Student: Which surface of the target, the DNA-binding protein H-NS from Alphaproteobacteria, does this antibody Fv cover? Here are the sequences.

Target: MNLDKMNKAELLELQKKVGAAVKNYDDRIRAEAQNKLEAMAKEMGFSLADFTGGKKGKATSAAPKYVHPENPGKTWSGRGRQPQWFKDAIDSGKKPEDLAI

Starting antibody: VH: QVQLQESGPGLVKPSETLSLTCTVSGGSVSSHFWSWIRQPPGKGLEWIGYIYNDRRKNYNPSLKSRVTISVDTAKNQFSLNLNSVTAADTAVYYCARLAYIANLLGVWSIVLDVWGQGTPVTVSS VL: DIVMTQSPLSLPVTPGEPASMSCRSSQSLEDDDGNDKLDWYLQKPGQSPQLLIYLASSRFSGVSDRFSGSGSGTNFTLKISRVEAEDVGVYYCMQPLEIPITFGPGTKVDIK

Predicted complex (target, then binder):
Amino acid sequence: MNLDKMNKAELLELQKKVGAAVKNYDDRIRAEAQNKLEAMAKEMGFSLADFTGGKKGKATSAAPKYVHPENPGKTWSGRGRQPQWFKDAIDSGKKPEDLAI
Amino acid sequence: QVQLQESGPGLVKPSETLSLTCTVSGGSVSSHFWSWIRQPPGKGLEWIGYIYNDRRKNYNPSLKSRVTISVDTAKNQFSLNLNSVTAADTAVYYCARLAYIANLLGVWSIVLDVWGQGTPVTVSS
Amino acid sequence: DIVMTQSPLSLPVTPGEPASMSCRSSQSLEDDDGNDKLDWYLQKPGQSPQLLIYLASSRFSGVSDRFSGSGSGTNFTLKISRVEAEDVGVYYCMQPLEIPITFGPGTKVDIK
Repeated sequence: MNLDKMNKAELLELQKKVGAAVKNYDDRIRAEAQNKLEAMAKEMGFSLADFTGGKKGKATSAAPKYVHPENPGKTWSGRGRQPQWFKDAIDSGKKPEDLAI
Repeated sequence: QVQLQESGPGLVKPSETLSLTCTVSGGSVSSHFWSWIRQPPGKGLEWIGYIYNDRRKNYNPSLKSRVTISVDTAKNQFSLNLNSVTAADTAVYYCARLAYIANLLGVWSIVLDVWGQGTPVTVSS
Repeated sequence: DIVMTQSPLSLPVTPGEPASMSCRSSQSLEDDDGNDKLDWYLQKPGQSPQLLIYLASSRFSGVSDRFSGSGSGTNFTLKISRVEAEDVGVYYCMQPLEIPITFGPGTKVDIK
């Protein structure tokens, strides 16, 4: 494949296809790893929750897109329900760009 | 591989301003949050503050009136200014990267994943 | 401010044996999603701190599986299954949940 001979439209379409393929690959590998770890724990008489102290997080596979103005440990991926801190910031006159990372 | 190196004077007179610079190698100063942390001799760690893209700054309230953290994108550096120093400001000063990383369950958290070597600063006449 | 405390402050250890240390916070470190924002750092003699554990129990890349973190809410434990000479140093817990970011006073681990 010779990228230098492709026009910009062809390059953009290729970038889109490669991006989708990478995302699907990462998601599949993560799921396989979790299944193997859960199976190993179950064989030994545990669940993965037993190793996290019995707490479960609301895991998302999406990286943080926004961060709380003051609390760096609070983030939002931009997917799902907006956190109250995000709504409050927007209502106070901030733009999403001001909270983005 | 990202590396951080502190630089600045090791001796500062009381009432003067302590100025330190952290040089970022192997990455962009614009891509992360960056933090300063200090450690007085024989004591624990104290967070000073952090900065993201020179527009998001949070400082430890105990130091906020004297502290400024800033970014120089052209030099790929971020810096610390601490005004009106006293002997209590004698410490080793670290710069560090604040990065968001995920665990195996896909939960994201912010961590101090890369630290500079630290630079000792003494405040004395 | 979230006050972090650690016990013991000094922990003499014998190589090959297990070690355990505690961290307590003045308020819950659990975020809105139920995740405990508690990290552990090791500062070896003459070195900068290095990350060991984040999210209370997740090992950072390259960290030996001899280290394990546990706990929730306000009470957390770091364990070393078999102490080695390179484990000597000061272990700090830290919370990044809210500003100011705060560290515990440290547990100093030394060989007996």

Tutor: Mainly a loop running from target Ala62 to Thr75, plus the C-terminal end, Asp98 to Ile101. Numbering is sequential along each chain, and antibody residues are marked heavy or light. All structures and binding changes here are computed, with nothing measured in the lab.

Student: Heavy Tyr100 packs against target Pro64, Thr75 and Ile101 and hydrogen-bonds to Pro72's backbone, while light Glu30 forms a salt bridge with target Lys55. Does heavy Y100N with light E30Q improve binding?

Tutor: No, it is predicted to bind worse, with no reliable placement on the target. Losing the large ring is a plausible cause, though the charge disappears too.

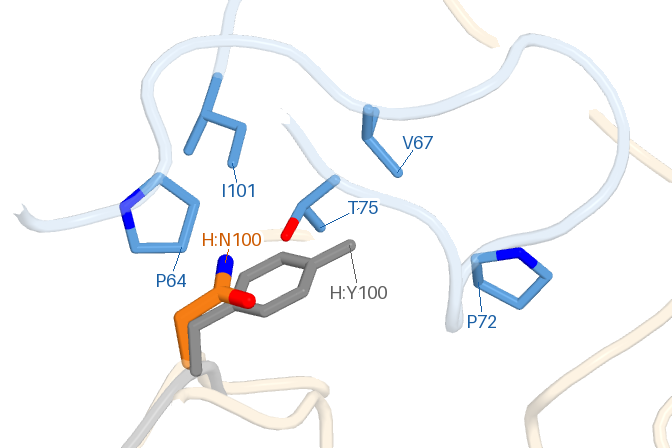
Heavy Y100N beside target Pro64, Pro72, Thr75 and Ile101, with the old side chain gray, the new one orange and target residues blue. In every panel, a dashed line is a polar contact in that particular model; the discussion ignores those that don't recur across predictions.

Student: Heavy Arg55 grazes target Asp98, and heavy Ala102 has no stable contact. What do R55K and A102P do to affinity?

Tutor: They raise predicted affinity, making this the current lead. Neither new residue holds the target steadily, but heavy Tyr100 gains packing on target Val67, light Leu97 on target Lys74, and light Glu98 on target Asn71. Proline might stiffen CDR-H3, though either swap could be responsible.

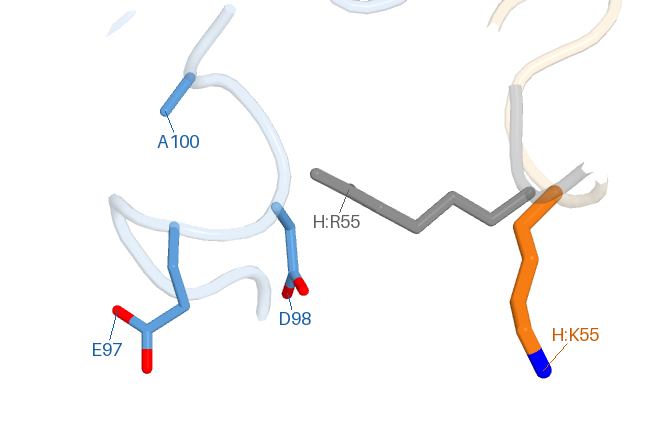
Heavy R55K near target Glu97, Asp98 and Ala100.

Student: Heavy Val107 only brushes target Thr60. Explain what V107N does to binding.

Tutor: It leaves modelled binding about unchanged, so the lead stands. Asparagine skims target Lys58 and Thr60, and heavy Tyr100 loses target Val67. Position 107 seems peripheral.

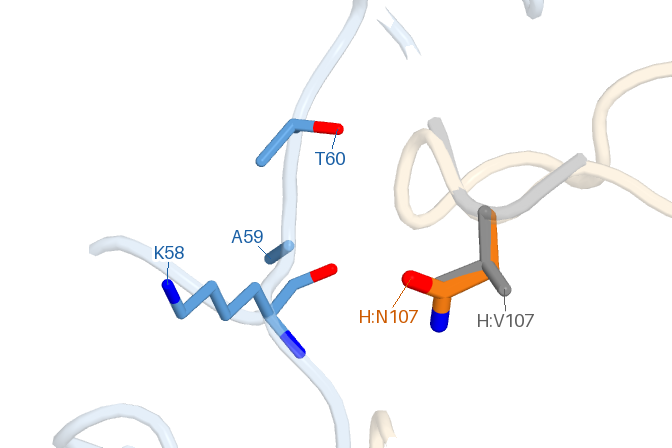
Heavy V107N near target Lys58, Ala59 and Thr60.

Student: Heavy Tyr50 packs on target Pro72 and hydrogen-bonds to Glu70's backbone; light Ser58 has no lasting contact. Does heavy Y50W with light S58D improve recognition?

Tutor: No, predicted recognition is essentially unaffected, and neither is kept. Tryptophan drops the hydrogen bond but still covers Pro72, suggesting that the ring matters more. The aspartate hardly reaches target Thr52.

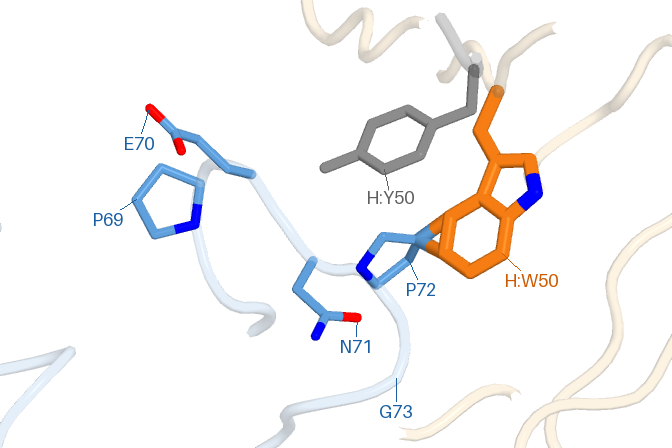
Heavy Y50W beside target Glu70, Asn71 and Pro72.

Student: Light Ile101 just grazes target Pro72. Is the effect of I101T positive, negative or null?

Tutor: Null, by prediction, so isoleucine stays. Threonine makes no steady contact and nearby hydrogen bonds rearrange. There was probably little to lose.

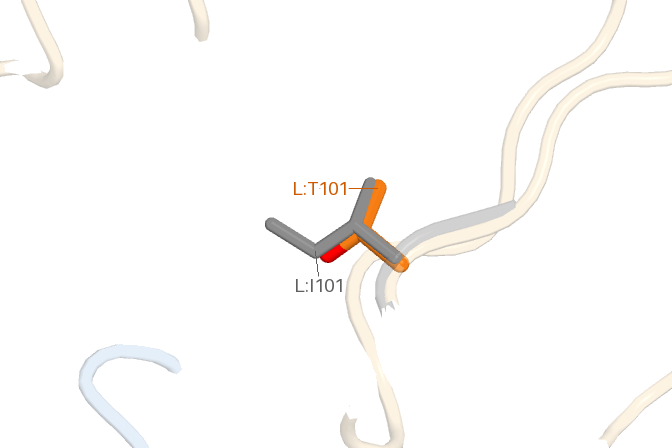
Light I101T, with no target residue close enough to draw.

Student: Would light I101W, replacing that same marginal contact, tighten or loosen the grip?

Tutor: Tighten it, in the model, and this becomes the current lead. Tryptophan packs on target Pro72, probably because its broad ring spans a gap that isoleucine and threonine leave open. Heavy Phe33 also reaches Pro72, and heavy Asn58 moves its hydrogen bond from target Pro69 to Glu70, but both happen with threonine too.

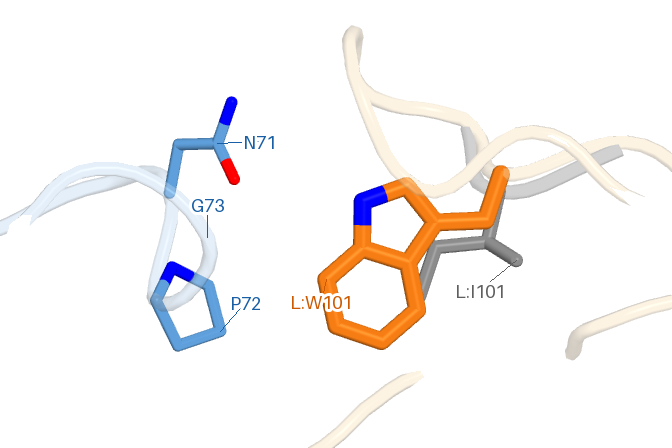
Light I101W beside target Asn71, Pro72 and Gly73.

Student: Heavy Tyr100 now lies against target Pro64, Val67, Pro72, Thr75 and Ile101, while heavy Asn103 holds nothing steadily. Do Y100A and N103A help binding?

Tutor: No, predicted binding falls sharply, and no convincing pose emerges. A methyl group cannot fill the tyrosine's space, which is the likelier explanation, although the swaps come together.

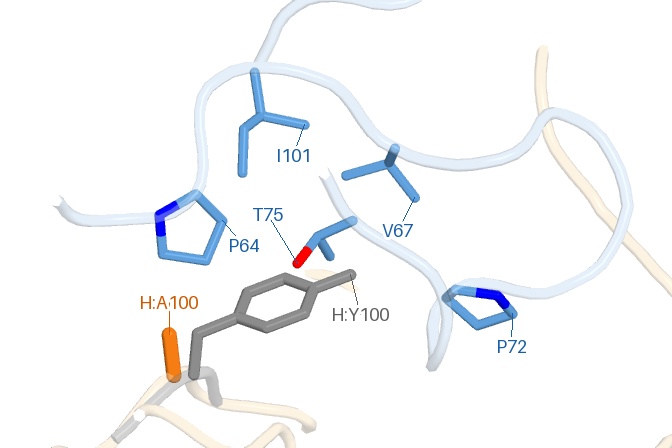
Heavy Y100A amid target Pro64, Val67, Pro72, Thr75 and Ile101.

Student: What does heavy Y100R, in that same niche, do to affinity alongside light E30P? Light Glu30 has no steady contact in this lead.

Tutor: The pair greatly reduces predicted affinity, again without a trustworthy pose. Arginine has bulk, but its charge probably suits this largely nonpolar patch poorly. Proline might also distort CDR-L1.

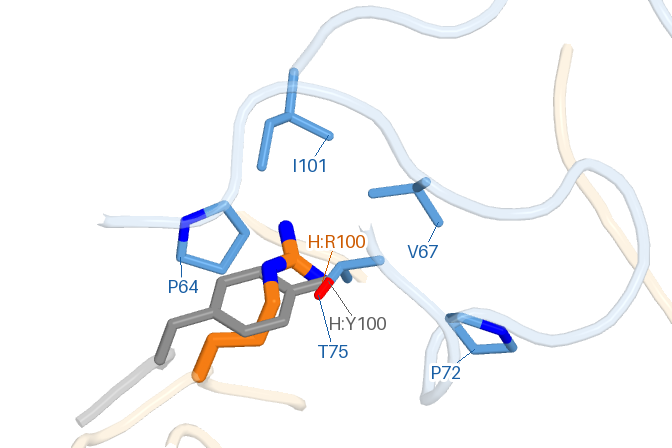
Heavy Y100R amid target Pro64, Val67, Pro72, Thr75 and Ile101.

Student: Light Lys37 hydrogen-bonds to the backbone of target Gly73. Explain what K37R does.

Tutor: It leaves computed binding much as it is, and lysine stays. Arginine only brushes Gly73, so that hydrogen bond appears dispensable.

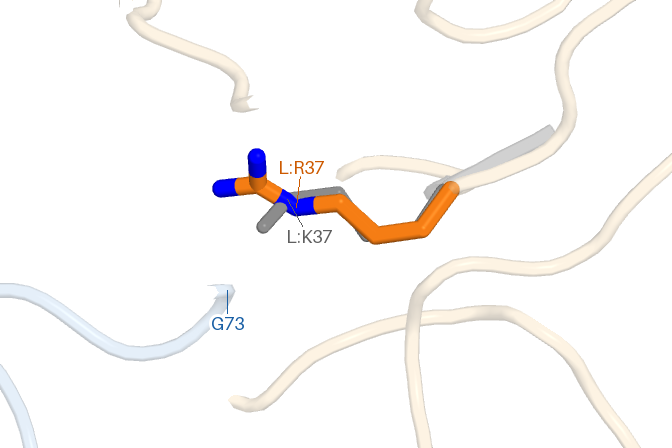
Light K37R near target Gly73.

Student: Heavy Asn58 hydrogen-bonds to target Glu70's backbone, and light Glu30 remains unengaged. Does heavy N58A with light E30Y improve recognition?

Tutor: No, predicted recognition worsens greatly. Alanine scarcely meets Glu70, the new tyrosine finds no partner, and the pose shifts, with heavy Trp108 losing its bond to target Ala62. Heavy Tyr50 picks up Glu70, apparently without compensating. Asn58 may help position the target loop, but its role isn't isolated.

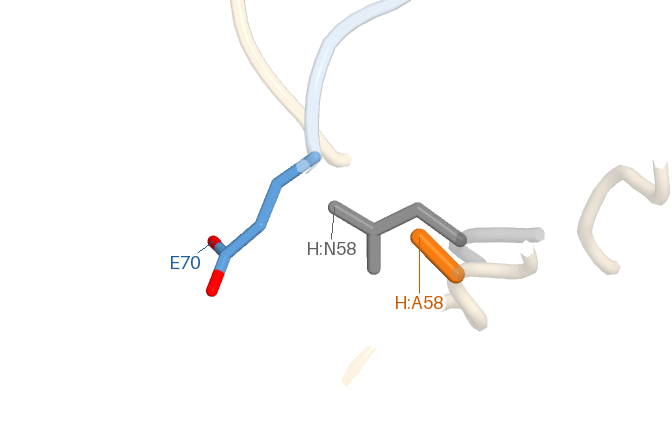
Heavy N58A near target Glu70.

Student: Heavy Arg56 hydrogen-bonds to the backbone of target Asp98, Leu99 and Ala100 and packs on Leu99. Heavy Ile110 packs on target Pro72. Are R56F and I110L positive, negative or null?

Tutor: Positive in the prediction, giving a new current lead. The pose shifts, and phenylalanine settles against target Val67, Pro69, Leu99 and Ile101, while leucine keeps Pro72. Heavy Lys55 now bonds to the backbone of target Glu97 and Ala100. The ring plausibly suits that hydrophobic patch while lysine takes over the polar role, though leucine may share the credit.

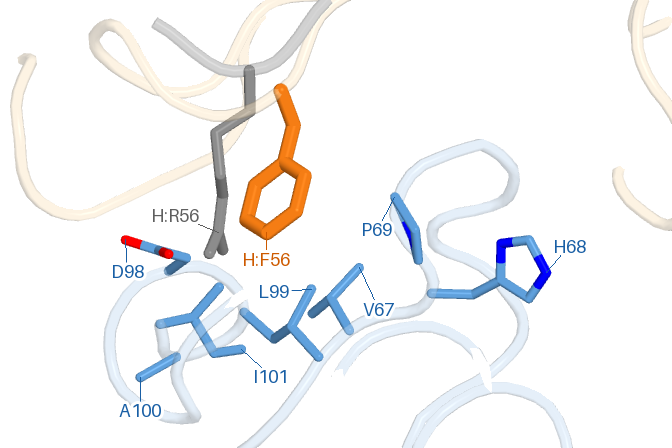
Heavy R56F beside target Val67, Pro69, Leu99 and Ile101.

Student: Heavy Leu104 has no regular contact, and heavy Leu105 grazes target Ala59. Would L104H and L105N tighten or loosen the grip?

Tutor: Neither, the model suggests, so the lead is unchanged. The pose moves, but neither new residue engages steadily. This part of CDR-H3 seems to tolerate polar side chains.

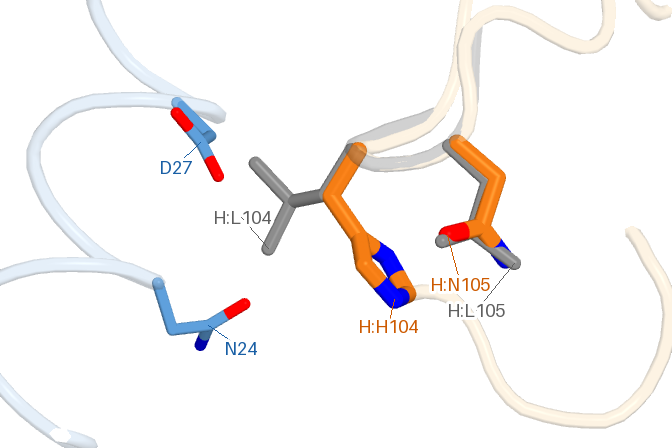
Heavy L104H and L105N near target Asn24 and Asp27.

Student: Does heavy L105N with light K37R improve binding? The old residues graze target Ala59 and bond to target Gly73, respectively.

Tutor: No, predicted binding stays about the same, and both are dropped. In a shifted pose, asparagine skims target Asn24 and arginine skims Gly73. Neither original contact looks essential.

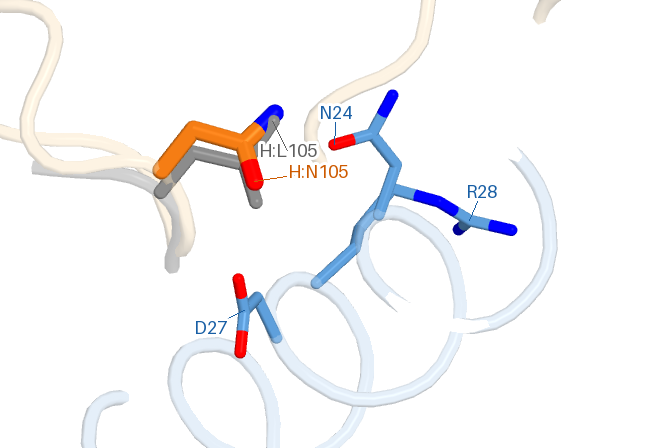
Heavy L105N near target Asn24, Asp27 and Arg28.

Student: Heavy Gly106 brushes target Ser61, and heavy Leu110 packs on target Pro72. What do G106H and L110Y do to affinity?

Tutor: They reduce predicted affinity substantially. Yet histidine packs on target Thr60, and tyrosine covers Pro72 and Gly73 and bonds to Gly73's backbone. These contacts don't explain the loss; crowding or lost glycine flexibility might.

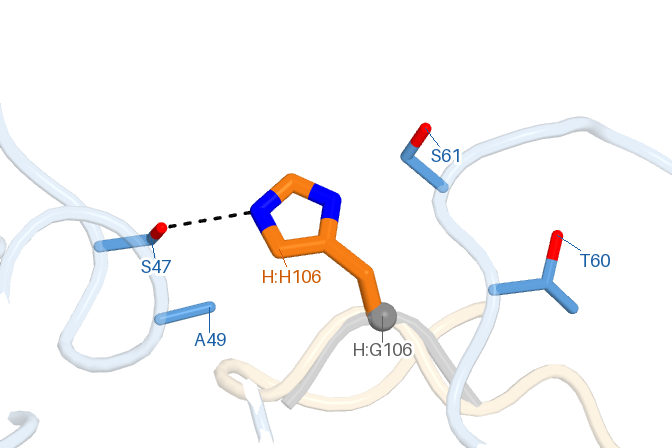
Heavy G106H near target Thr60 and Ser61.

Student: Heavy Phe33 packs on target Val67, Pro72 and Ile101, while heavy Leu105 grazes target Ala59. Explain what F33H and L105F do.

Tutor: They impair modelled binding. Histidine retains only faint contact with Pro72 and Ile101, while the new phenylalanine reaches target Leu48. A smaller, more polar ring at 33 probably fits less well, and the outlying contact doesn't seem to make up for it.

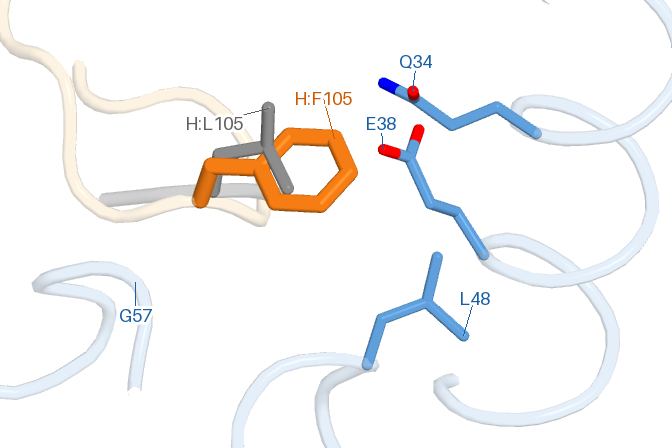
Heavy L105F near target Gln34, Glu38, Leu48 and Gly57.

Student: In this lead, light Lys37 still bonds to target Gly73. Does K37R alone improve recognition here?

Tutor: No, predicted recognition is about the same, so it isn't adopted. The pose shifts and arginine again merely grazes Gly73. Either basic residue seems acceptable.

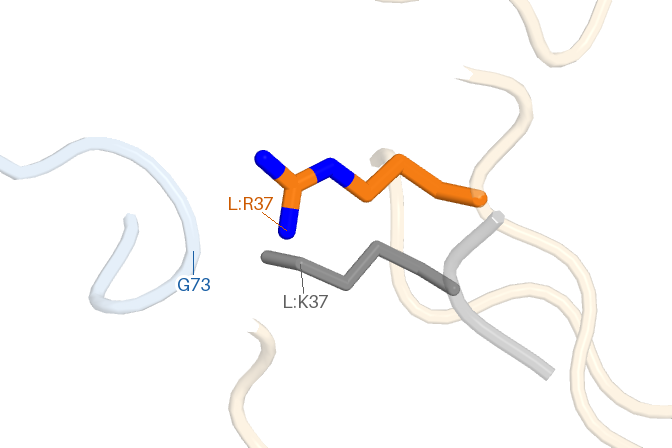
Light K37R beside target Gly73.

Student: Heavy Tyr50 rests on target Pro72, and light Gly34 has no steady partner. Is heavy Y50K with light G34R positive, negative or null?

Tutor: Strongly negative, as computed. Lysine still touches Pro72, and arginine just reaches target Lys55. The pose shifts: light Asp32 gains a salt bridge to target Lys74, but heavy Phe33 loses target Ile101, and the light chain loses bonds to target Asn71 and Gly73. A charged, flexible side chain may replace the ring poorly, though losing glycine could also hurt.

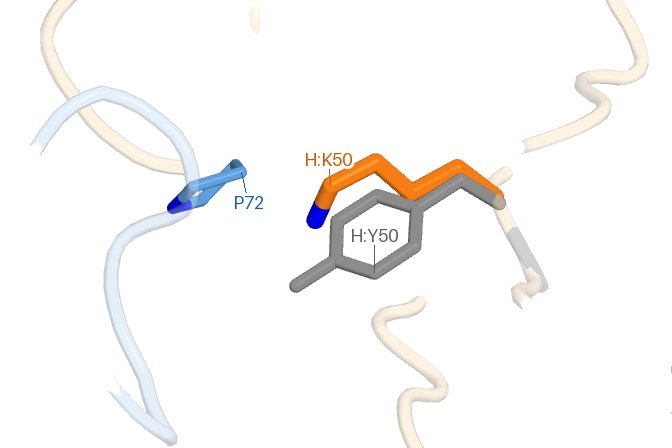
Heavy Y50K near target Pro72.

Student: Heavy Tyr50 covers target Pro72, and heavy Phe56 lies on target Val67, Pro69, Leu99 and Ile101. Would Y50T and F56W tighten or loosen the grip?

Tutor: Loosen it greatly, by prediction. In the shifted pose, threonine loses Pro72. Tryptophan bonds to the backbone of target His68 and Pro69 but packs only on Pro69. Lost hydrophobic packing at either position could explain it.

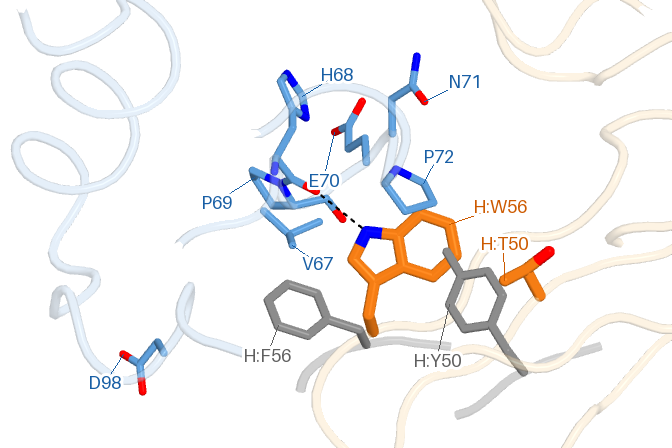
Heavy Y50T and F56W near target Val67, His68, Pro69 and Pro72.

Student: Which design is best overall?

Tutor: The lead carrying heavy R55K, R56F, A102P and I110L with light I101W. It is predicted to bind far better than the start, though confidence in its interface is only moderate.

Final antibody: VH: QVQLQESGPGLVKPSETLSLTCTVSGGSVSSHFWSWIRQPPGKGLEWIGYIYNDKFKNYNPSLKSRVTISVDTAKNQFSLNLNSVTAADTAVYYCARLAYIPNLLGVWSLVLDVWGQGTPVTVSS VL: DIVMTQSPLSLPVTPGEPASMSCRSSQSLEDDDGNDKLDWYLQKPGQSPQLLIYLASSRFSGVSDRFSGSGSGTNFTLKISRVEAEDVGVYYCMQPLEIPWTFGPGTKVDIK

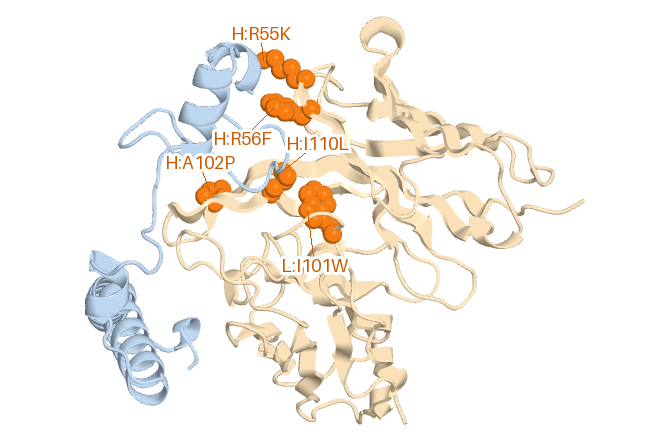
The whole final complex, with the target pale blue, the antibody pale orange and changed side chains as orange spheres.

Student: So what does this target want from a binder?

Tutor: The predictions favor nonpolar packing around target Pro72, using aromatic rings at heavy 33, 50 and 100 and light 101, with an aliphatic residue at heavy 110. Light Trp101 is the only gain traced to a single swap. They also favor heavy Phe56 against target Val67, Pro69, Leu99 and Ile101. Heavy Tyr52 adds packing on target Ile101, and heavy Trp108 covers target Ala62 to Pro64, though neither is varied.

The polar contacts go to the target's backbone, notably from heavy Lys55 and Asn58. Heavy 104, 105 and 107 appear tolerant, and light 37 accepts lysine or arginine.

The predictions argue against small or charged residues at heavy 50 and 100, histidine at heavy 33, and alanine at heavy 58, though each warning rests on paired swaps. Extra bulk is not automatically useful either: the variants with heavy Trp56, or heavy His106 and Tyr110, make new hydrogen bonds yet are expected to bind far worse.